An arginine on one helix of the target, an OsmC family protein from Hydrogenothermaceae, met the starting minibinder with hydrogen bonds, a salt bridge and nonpolar packing all at once. It belonged to a group of basic residues bordering a patch of isoleucine, alanine and tyrosine side chains. All structures and binding effects described here were computed, not measured.

Target sequence: MAEEKKAIVELTDKGFLGKMENKDFVLNLSETTFNATDLMLISIGYCFGITVDAYAKHKGLNISNLKINVHGKKHETENRYEYITLEVSFDGDLTPEQRERVIVIGKRGCTVSNSMLKAPEIEVKLV

Starting binder, 63 residues: RSPMDRYSEASAARARELLAQGRVQEAIYLLLDVLDATPDGYESPEWNEVQKVLSIGMERLYF

Folding the sequences together gives this model.
């Protein structure tokens, strides 16, 4: 998929189903017990985590037990999250400089967080 | 154009060739090196292309 991705979310008698246009797997979102913002927090952690994993492997940095705690805090008066904090831990024989670099690259390469920091235009159409 | 602009442009072009050949991990690693070399606050059309191609590679490898 070069520049576009298409997802479909459909309310059915079995609940909300989600899928990607180009994939066969169908997720019953209602059965996950995660609400929409839970999925948002997980997606940031996942996006950051795979970037860290790829960078560490490329540099020959042997890390294990990579864990990202994602903490979202809602704005007090507006209907949005105001702060999202990623607390990153992992085991490995890395210098403090290497540990910091892993974090910097994980953030730079994360499309999900970049899309929040430079918010996309959102258009809603009735078809 | 700056040396970083040329490096970014060349790297993105090479990464697209690698992706077309199915060499996804090589493309990702090439572009992660560009991210590693980039100064804070640097922006250019060439830099944006690096990040776009990196995202394509990551989606193929991890999805």
């Amino acid at each position: 998929m070069a520049e576009e991705k298409k997802a479909i979310v459909e309310l059915t008698d079995k609940g909300f189903l989600g899928k990607m246009e180009n994939k066969d797997f169908v997720l019953n979102l209602s059965e996950t017990t995660f609400n929409a913002t839970d999925l948002m927090l997980i997606s940031i952690g996942y996006c950051f985590g795979i970037t860290v994993d790829a960078y560490a492997k490329h540099k020959g940095l042997n890390i294990s037990n990579l864990k990202i705690n994602v903490h979202g805090k809602k704005h007090e008066t507006e209907n949005r999250y105001e702060y999202i904090t990623l607390e990153v831990s992992f085991d490995g024989d890395l210098t403090p400089e290497q540990r910091e670099r892993v974090i910097v690259i994980g953030k730079r390469g994360c499309t999900v967080s970049n899309s929040m920091l430079k918010a996309p235009e959102i258009e809603v159409k009735l078809v | 154009r700056s040396p970083m602009d040329r490096y970014s442009e060349a790297s993105a072009a090479r990464a697209r060739e690698l992706l077309a050949q199915g060499r996804v991990q090589e493309a990702i690693y090439l572009l992660l090196d560009v991210l590693d070399a980039t100064p804070d606050g640097y922006e250019s059309p060439e830099w944006n292309e690096v990040q776009k191609v990196l995202s394509i590679g990551m989606e193929r490898l991890y999805f």

The arginine was Arg108. The binder's second helix lay against target Ala54, Tyr55 and His58, the following loop passed Arg108, and the third helix reached target Ile50 and Lys5. Each mutant was made from and compared with the baseline, the best design up to that point.

In L35Q/E43D, the substitutions replaced binder Leu35, which packed against target Arg108 and hydrogen-bonded to it through the backbone, and loop residue Glu43, which paired with target Lys118. Predicted binding was essentially unchanged, so the baseline stayed. Asp43 had no steady partner, but the Gln35 backbone bonded to target Arg101 and Arg108, and binder Gln51 bonded to the Arg108 backbone. Gains and losses may have cancelled.

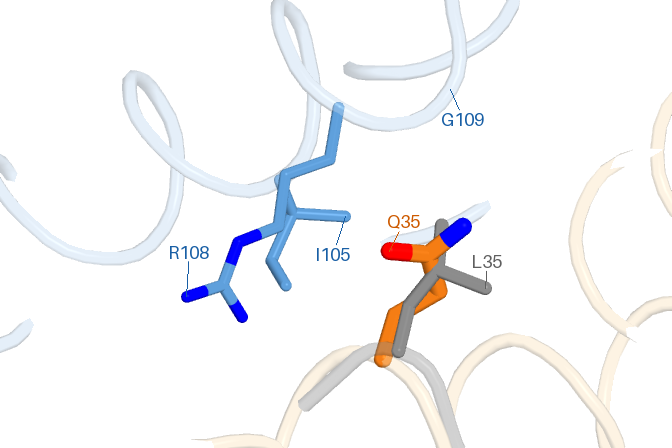
L35Q near target Ile105, Arg108 and Gly109, with the old side chain gray, the new one orange and target residues blue. Dashes in these pictures mark polar contacts in a single prediction; some don't hold up in repeat predictions, and the text doesn't count them.

L32I/M58Q altered two hydrophobic binder residues: Leu32 rested on target Ala54 and Tyr55, and Met58 on target Ile50 and Ala54. This mutant was expected to be a weaker binder. It could not be placed reliably on the target. Branching near the backbone or an amide on a nonpolar surface could each have spoiled the fit.

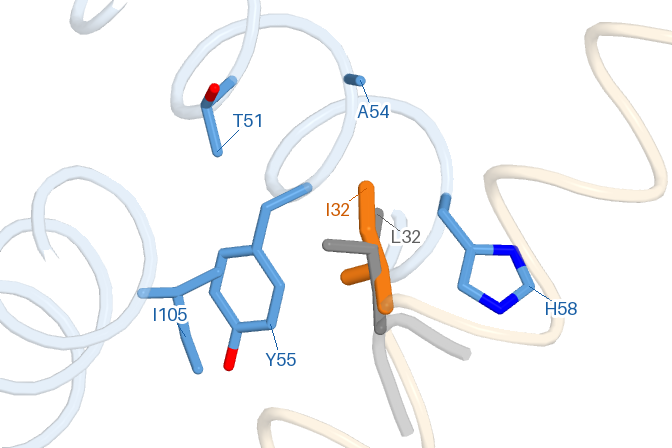
L32I among target Thr51, Ala54, Tyr55, His58 and Ile105.

D36Q/Y62F removed a charge and a hydroxyl. Binder Asp36 formed salt bridges with target Lys59 and Arg101 and a hydrogen bond with Tyr55, while binder Tyr62 packed on target Ile50 and bonded to Asp53. The prediction was for weaker binding. No dependable arrangement emerged, and either lost polar group might have been responsible.

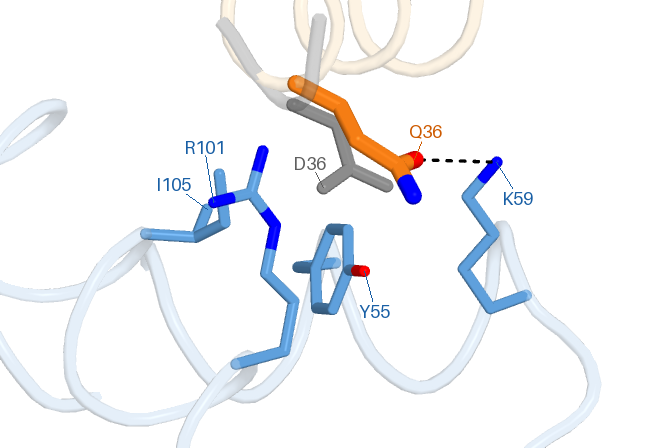
D36Q with target Tyr55, Lys59, Arg101 and Ile105.

D36E lengthened that same aspartate by one methylene group. The mutant was expected to bind about as well as the baseline and was not retained. Glu36 preserved the salt bridges and the hydrogen bond to target Tyr55, suggesting that this basic site could accept a carboxylate at either length.

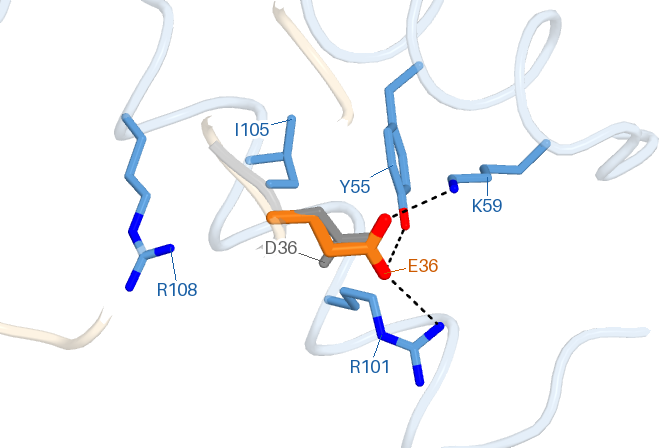
D36E beside target Tyr55, Lys59, Arg101, Ile105 and Arg108.

L32D/E59L put an acid in place of the leucine on target Ala54 and Tyr55, and a leucine in place of binder Glu59, the salt-bridge partner of target Lys5. A weaker binder was expected. Its position was uncertain, but burying a charge and giving up an ion pair were both plausible costs.

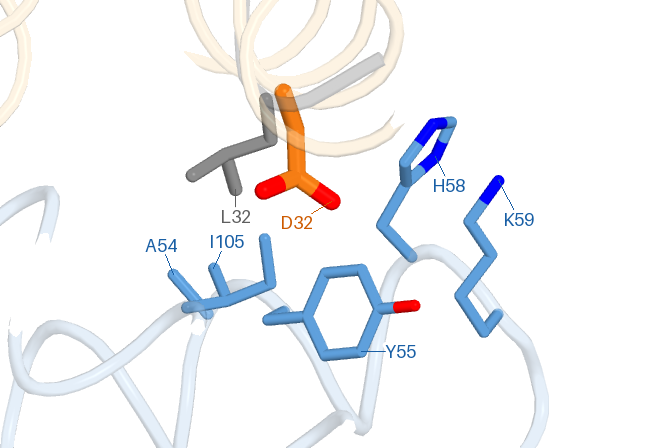
L32D laid onto the earlier design's pose, near target Ala54, Tyr55 and His58.

A37S/K52L changed the margins, where binder Ala37 grazed target Arg101 and binder Lys52 grazed target Glu3. Expected binding held level, and the baseline stood. Ser37 remained peripheral, Leu52 had no lasting contact, and binder Glu59 stopped packing on target Lys5. Apparently little depended on these differences.

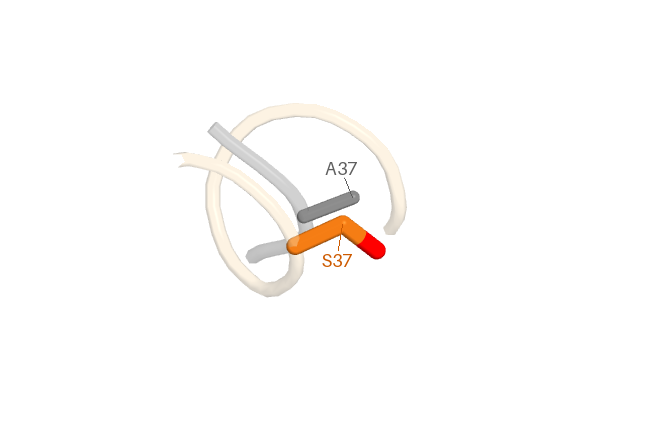
A37S, with no target residue close enough to draw.

R16Y/Y29L/L32I replaced binder Arg16, which brushed target Glu3, binder Tyr29, which lay against target His58, and again Leu32. The combination was expected to be a weaker binder, and its contacts could not be assigned with confidence. L32I had now appeared in two weaker mutants, hinting that leucine's shape mattered, although it was never tested alone.

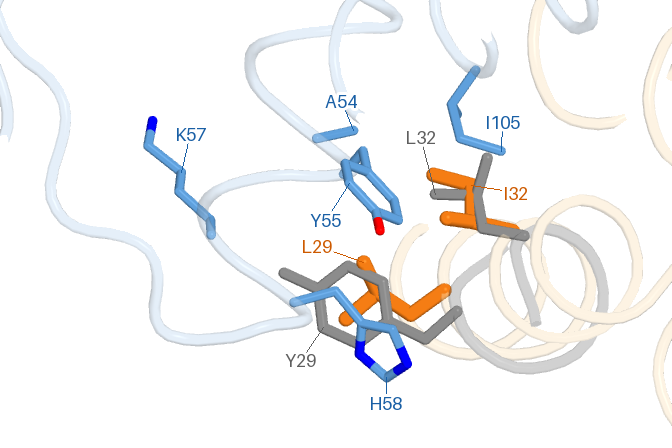
L32I and Y29L near target Ala54, Tyr55, Lys57 and His58.

On the third helix, S55Q/E59K changed binder Ser55, hydrogen-bonded to target Thr111, and reversed the charge facing target Lys5. Modelled binding weakened, with no well-defined complex. Repulsion between lysines was one likely cause, and crowding by the longer glutamine another.

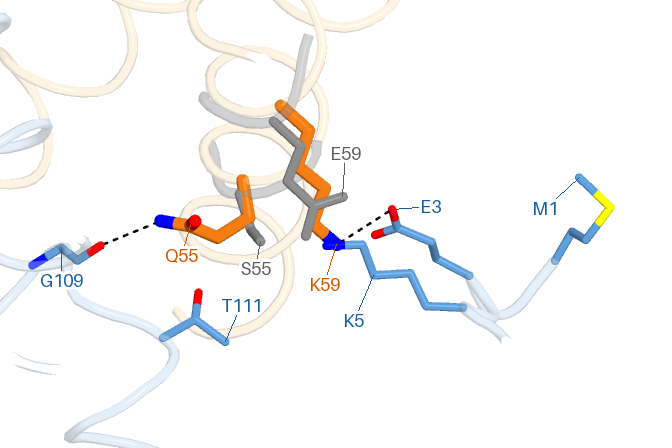
E59K and S55Q with target Glu3, Lys5, Gly109 and Thr111.

D36Q/L54T/Y62V neutralized the acid between target Lys59 and Arg101, shortened binder Leu54 at the edge of target Gly109, and removed the ring on target Ile50. It too was expected to be a weaker binder. Without a trustworthy placement, lost contacts could not be distinguished from the poor helix-forming tendency of threonine and valine.

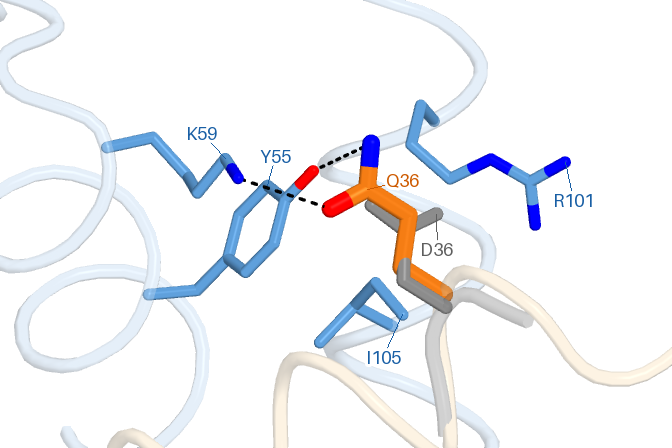
D36Q facing target Tyr55, Lys59, Arg101 and Ile105.

T38A/E59D/F63N involved binder Thr38, whose backbone bonded to target Arg108, Glu59 opposite target Lys5, and the terminal Phe63, which skimmed target Lys23 and Tyr46. This mutant was expected to be a far stronger binder and became the baseline. Ala38 kept the backbone bond, Asp59 kept the salt bridge, and Asn63 only brushed Lys23. Elsewhere, binder Leu35 gained packing on target Ile105, and binder Gln51 bonded to the Arg108 backbone. The binder may have settled more snugly against that helix, but no single substitution could be credited.

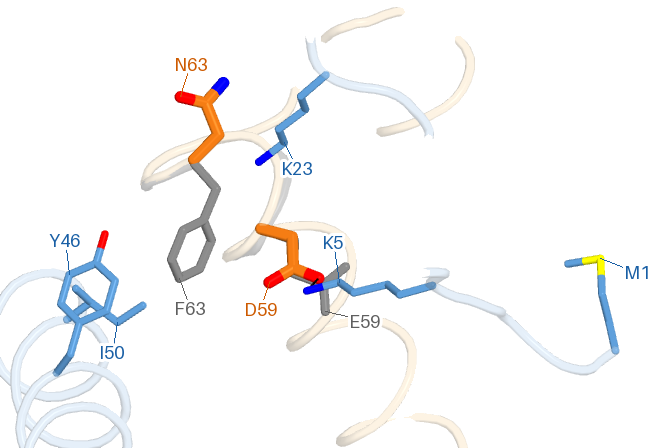
E59D and F63N with target Lys5, Lys23, Tyr46 and Ile50.

D36A deleted the carboxylate that engaged target Tyr55, Lys59 and Arg101. Against the new baseline, it was expected to be a weaker binder. Ala36 retained packing on Tyr55 and a backbone bond to Arg101, but its salt bridges were gone. Farther away, binder Tyr62 lost bonds to target Tyr46 and Asp53, and binder Glu43 parted from target Lys118. Taken with the tolerated glutamate, this pointed to a need for negative charge at position 36.

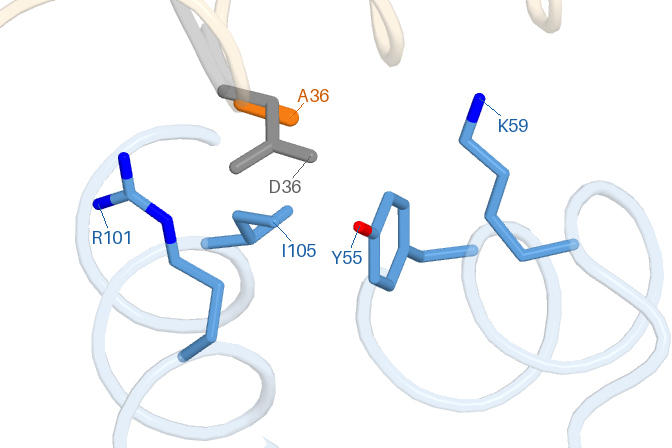
D36A amid target Tyr55, Lys59, Arg101 and Ile105.

E43L exchanged the loop glutamate paired with target Lys118 for a hydrophobic residue. Predicted affinity fell. Leu43 found no stable contact, yet the missing salt bridge was an incomplete explanation, since L35Q/E43D had lost it with no net penalty. Leucine may simply have suited this loop less well than an acid.

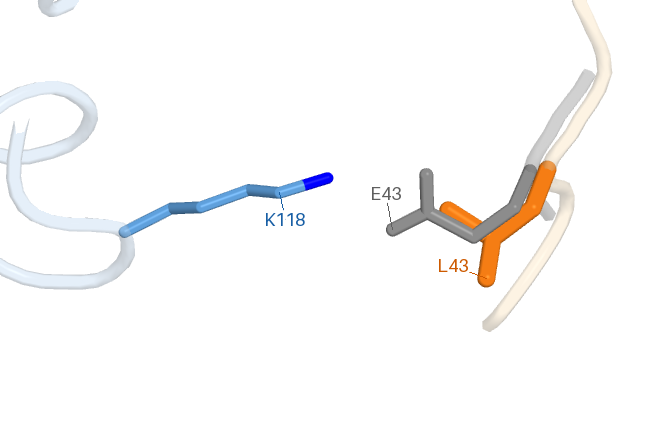
E43L and target Lys118.

W47Y/K52S shrank two residues of the third helix: Trp47, packed against target Arg108, and Lys52, just within reach of target Glu3. A stronger binder was expected, and both substitutions entered the baseline. Tyr47 only grazed Arg108, Ser52 made no steady contact, and binder Arg16 lost a salt bridge to Glu3. The contacts did not explain the gain.

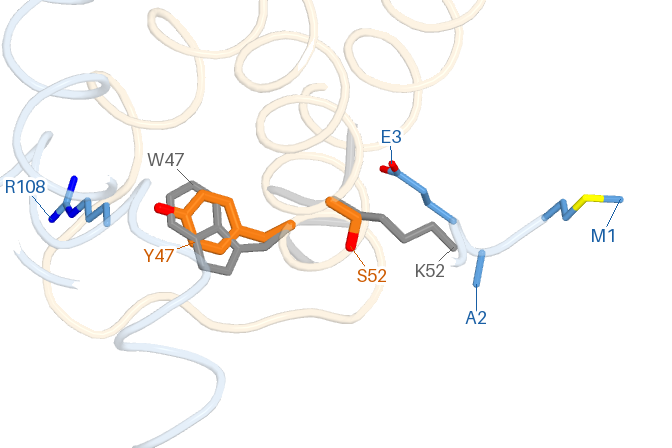
W47Y and K52S with target Met1, Ala2, Glu3 and Arg108.

D33Y/I56R replaced binder Asp33, which hydrogen-bonded to target His58 and paired with target Lys59, and binder Ile56, which leaned on target Glu3. The result was expected to be a much weaker binder. Arg56 still packed on Glu3, but Tyr33 scarcely reached His58, and binder Tyr29 lost its backbone bond to that histidine. Although binder Leu32 gained packing there, the broken polar network seemed the likeliest cause.

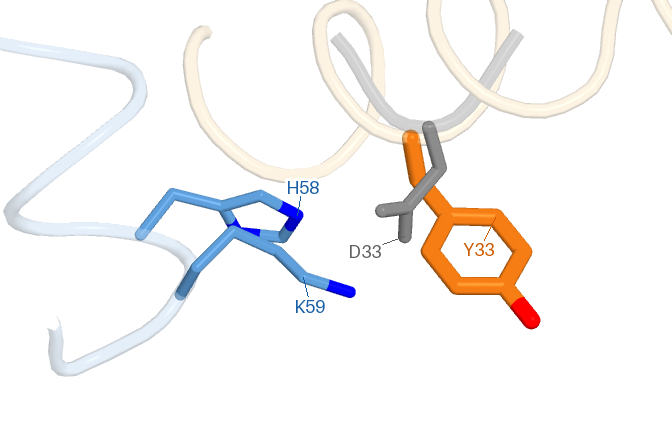
D33Y next to target His58 and Lys59.

M58W put a large, rigid ring where the binder's methionine lay on target Ile50 and Ala54. Binding was predicted to weaken. Trp58 kept those partners, added target Thr51 and bonded to the backbone of target Gly109. However, binder Leu35, Ser55 and Glu43 lost their contacts with target Ile105, Thr111 and Lys118, respectively. The ring probably won its local contacts by displacing the rest of the binder.

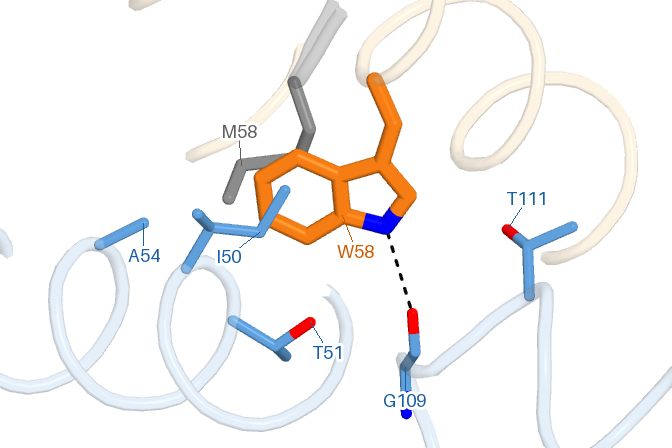
M58W among target Ile50, Thr51, Ala54, Gly109 and Thr111.

R16M/D40E/Y62F changed binder Arg16, now marginally touching target Met1; Asp40, paired with target Arg108; and Tyr62, bonded to target Tyr46, Asp53 and Ala54. The mutant was expected to be a weaker binder. Met16 and Glu40 behaved like their predecessors, whereas Phe62 kept only its packing on target Ile50, and binder Met58 slipped from Ile50 to target Thr51. The missing hydroxyl was the leading suspect, though its effect was not isolated.

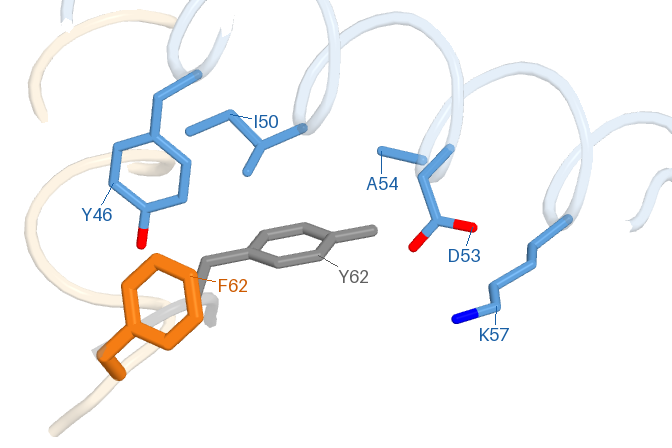
Y62F with target Tyr46, Ile50, Asp53, Ala54 and Lys57.

I28V trimmed one carbon from binder Ile28, a second-helix residue in glancing contact with target Ala54. Expected to be a stronger binder, this mutant became the baseline. Val28 touched Ala54 just as lightly, and binder Glu43 lost its salt bridge to target Lys118, so the interface offered no evident reason for the improvement.

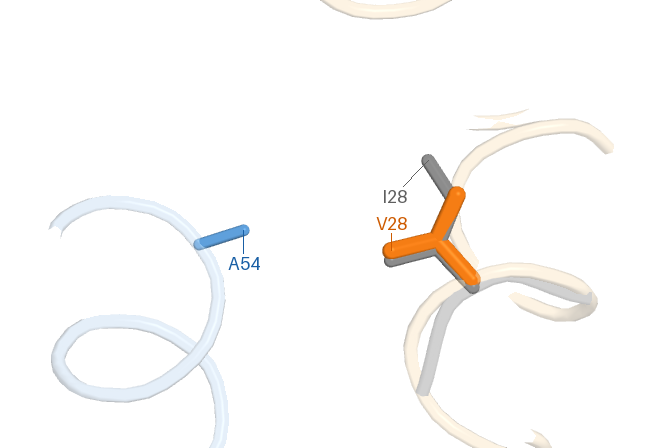
I28V near target Ala54.

S11V altered Ser11 on the binder's first helix, which had no regular contact with the target. No appreciable change in binding was expected, and the substitution was set aside. Val11 likewise stayed clear of the interface, probably explaining the indifference.

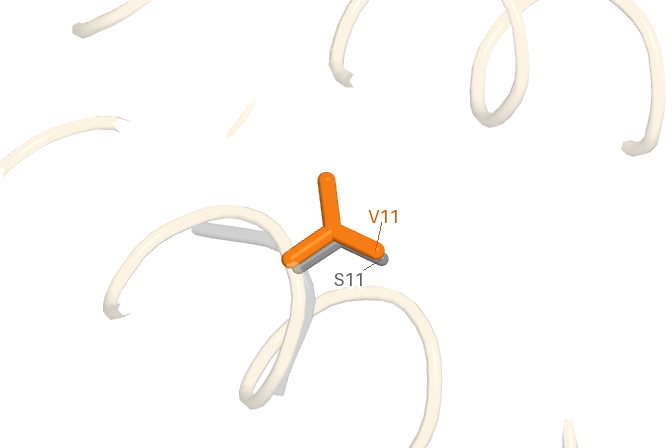
S11V, with no target residue within drawing distance.

L19Q/A38W/L54S replaced binder Leu19, away from the interface, Ala38, backbone-bonded to target Arg108, and Leu54, which skirted target Gly109. A far weaker binder was predicted. Trp38 kept the backbone bond, neither Gln19 nor Ser54 held a target contact, and binder Leu35 lost its packing on target Ile105 and Arg108. Bulk in the loop may have pried this region away, or losing two leucines may have loosened the binder's own fold.

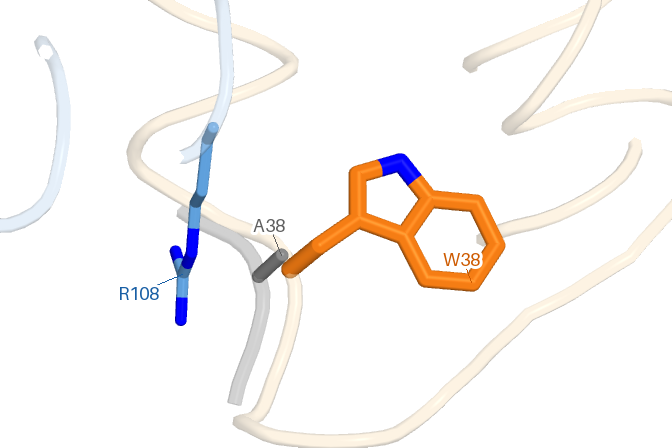
A38W beside target Arg108.

The best design was therefore the baseline established by I28V, which carried I28V/T38A/W47Y/K52S/E59D/F63N. It was expected to be a far stronger binder than the starting design, and its interface was modelled with confidence.

Final sequence: RSPMDRYSEASAARARELLAQGRVQEAVYLLLDVLDAAPDGYESPEYNEVQSVLSIGMDRLYN

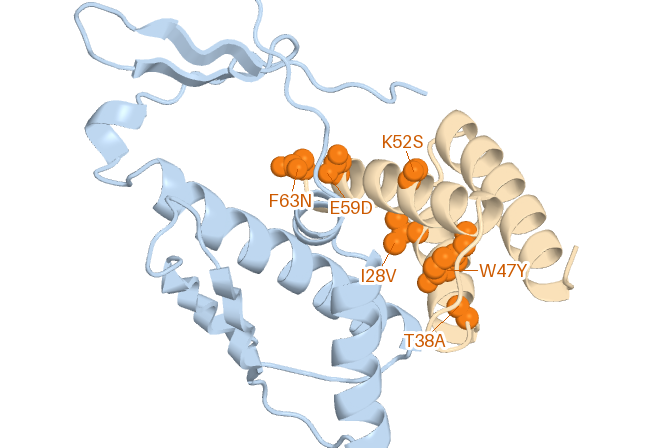
The final complex, with the target pale blue, the binder pale orange and side chains that differ from the start as orange spheres.

The predictions favored a binder with a moderately sized hydrophobic center and acids around it. Binder Leu32 and Met58 covered target Ile50, Ala54 and Tyr55, while binder Leu35 lay on target Ile105 and Arg108. Binder position 36 called for a carboxylate, either aspartate or glutamate, between target Lys59 and Arg101. Binder Asp33, Asp40 and Asp59 supplied further acids for target Lys59, Arg108 and Lys5, respectively. The favored design also set Tyr29 against target His58, offered the Tyr62 hydroxyl near target Asp53, and used polar Gln51 and Ser55 to reach the target's Arg108 backbone and Thr111.

At the margins, the predictions preferred the smaller set of Val28, Ala38, Tyr47, Ser52 and Asn63, although only Val28 was tested alone. They disfavored removing the acid at binder position 36, tryptophan at 58 and leucine at 43. Less directly, the combined mutants argued against replacing binder Leu32, Asp33 or Tyr62, adding bulk at 38, or turning a positive charge toward target Lys5.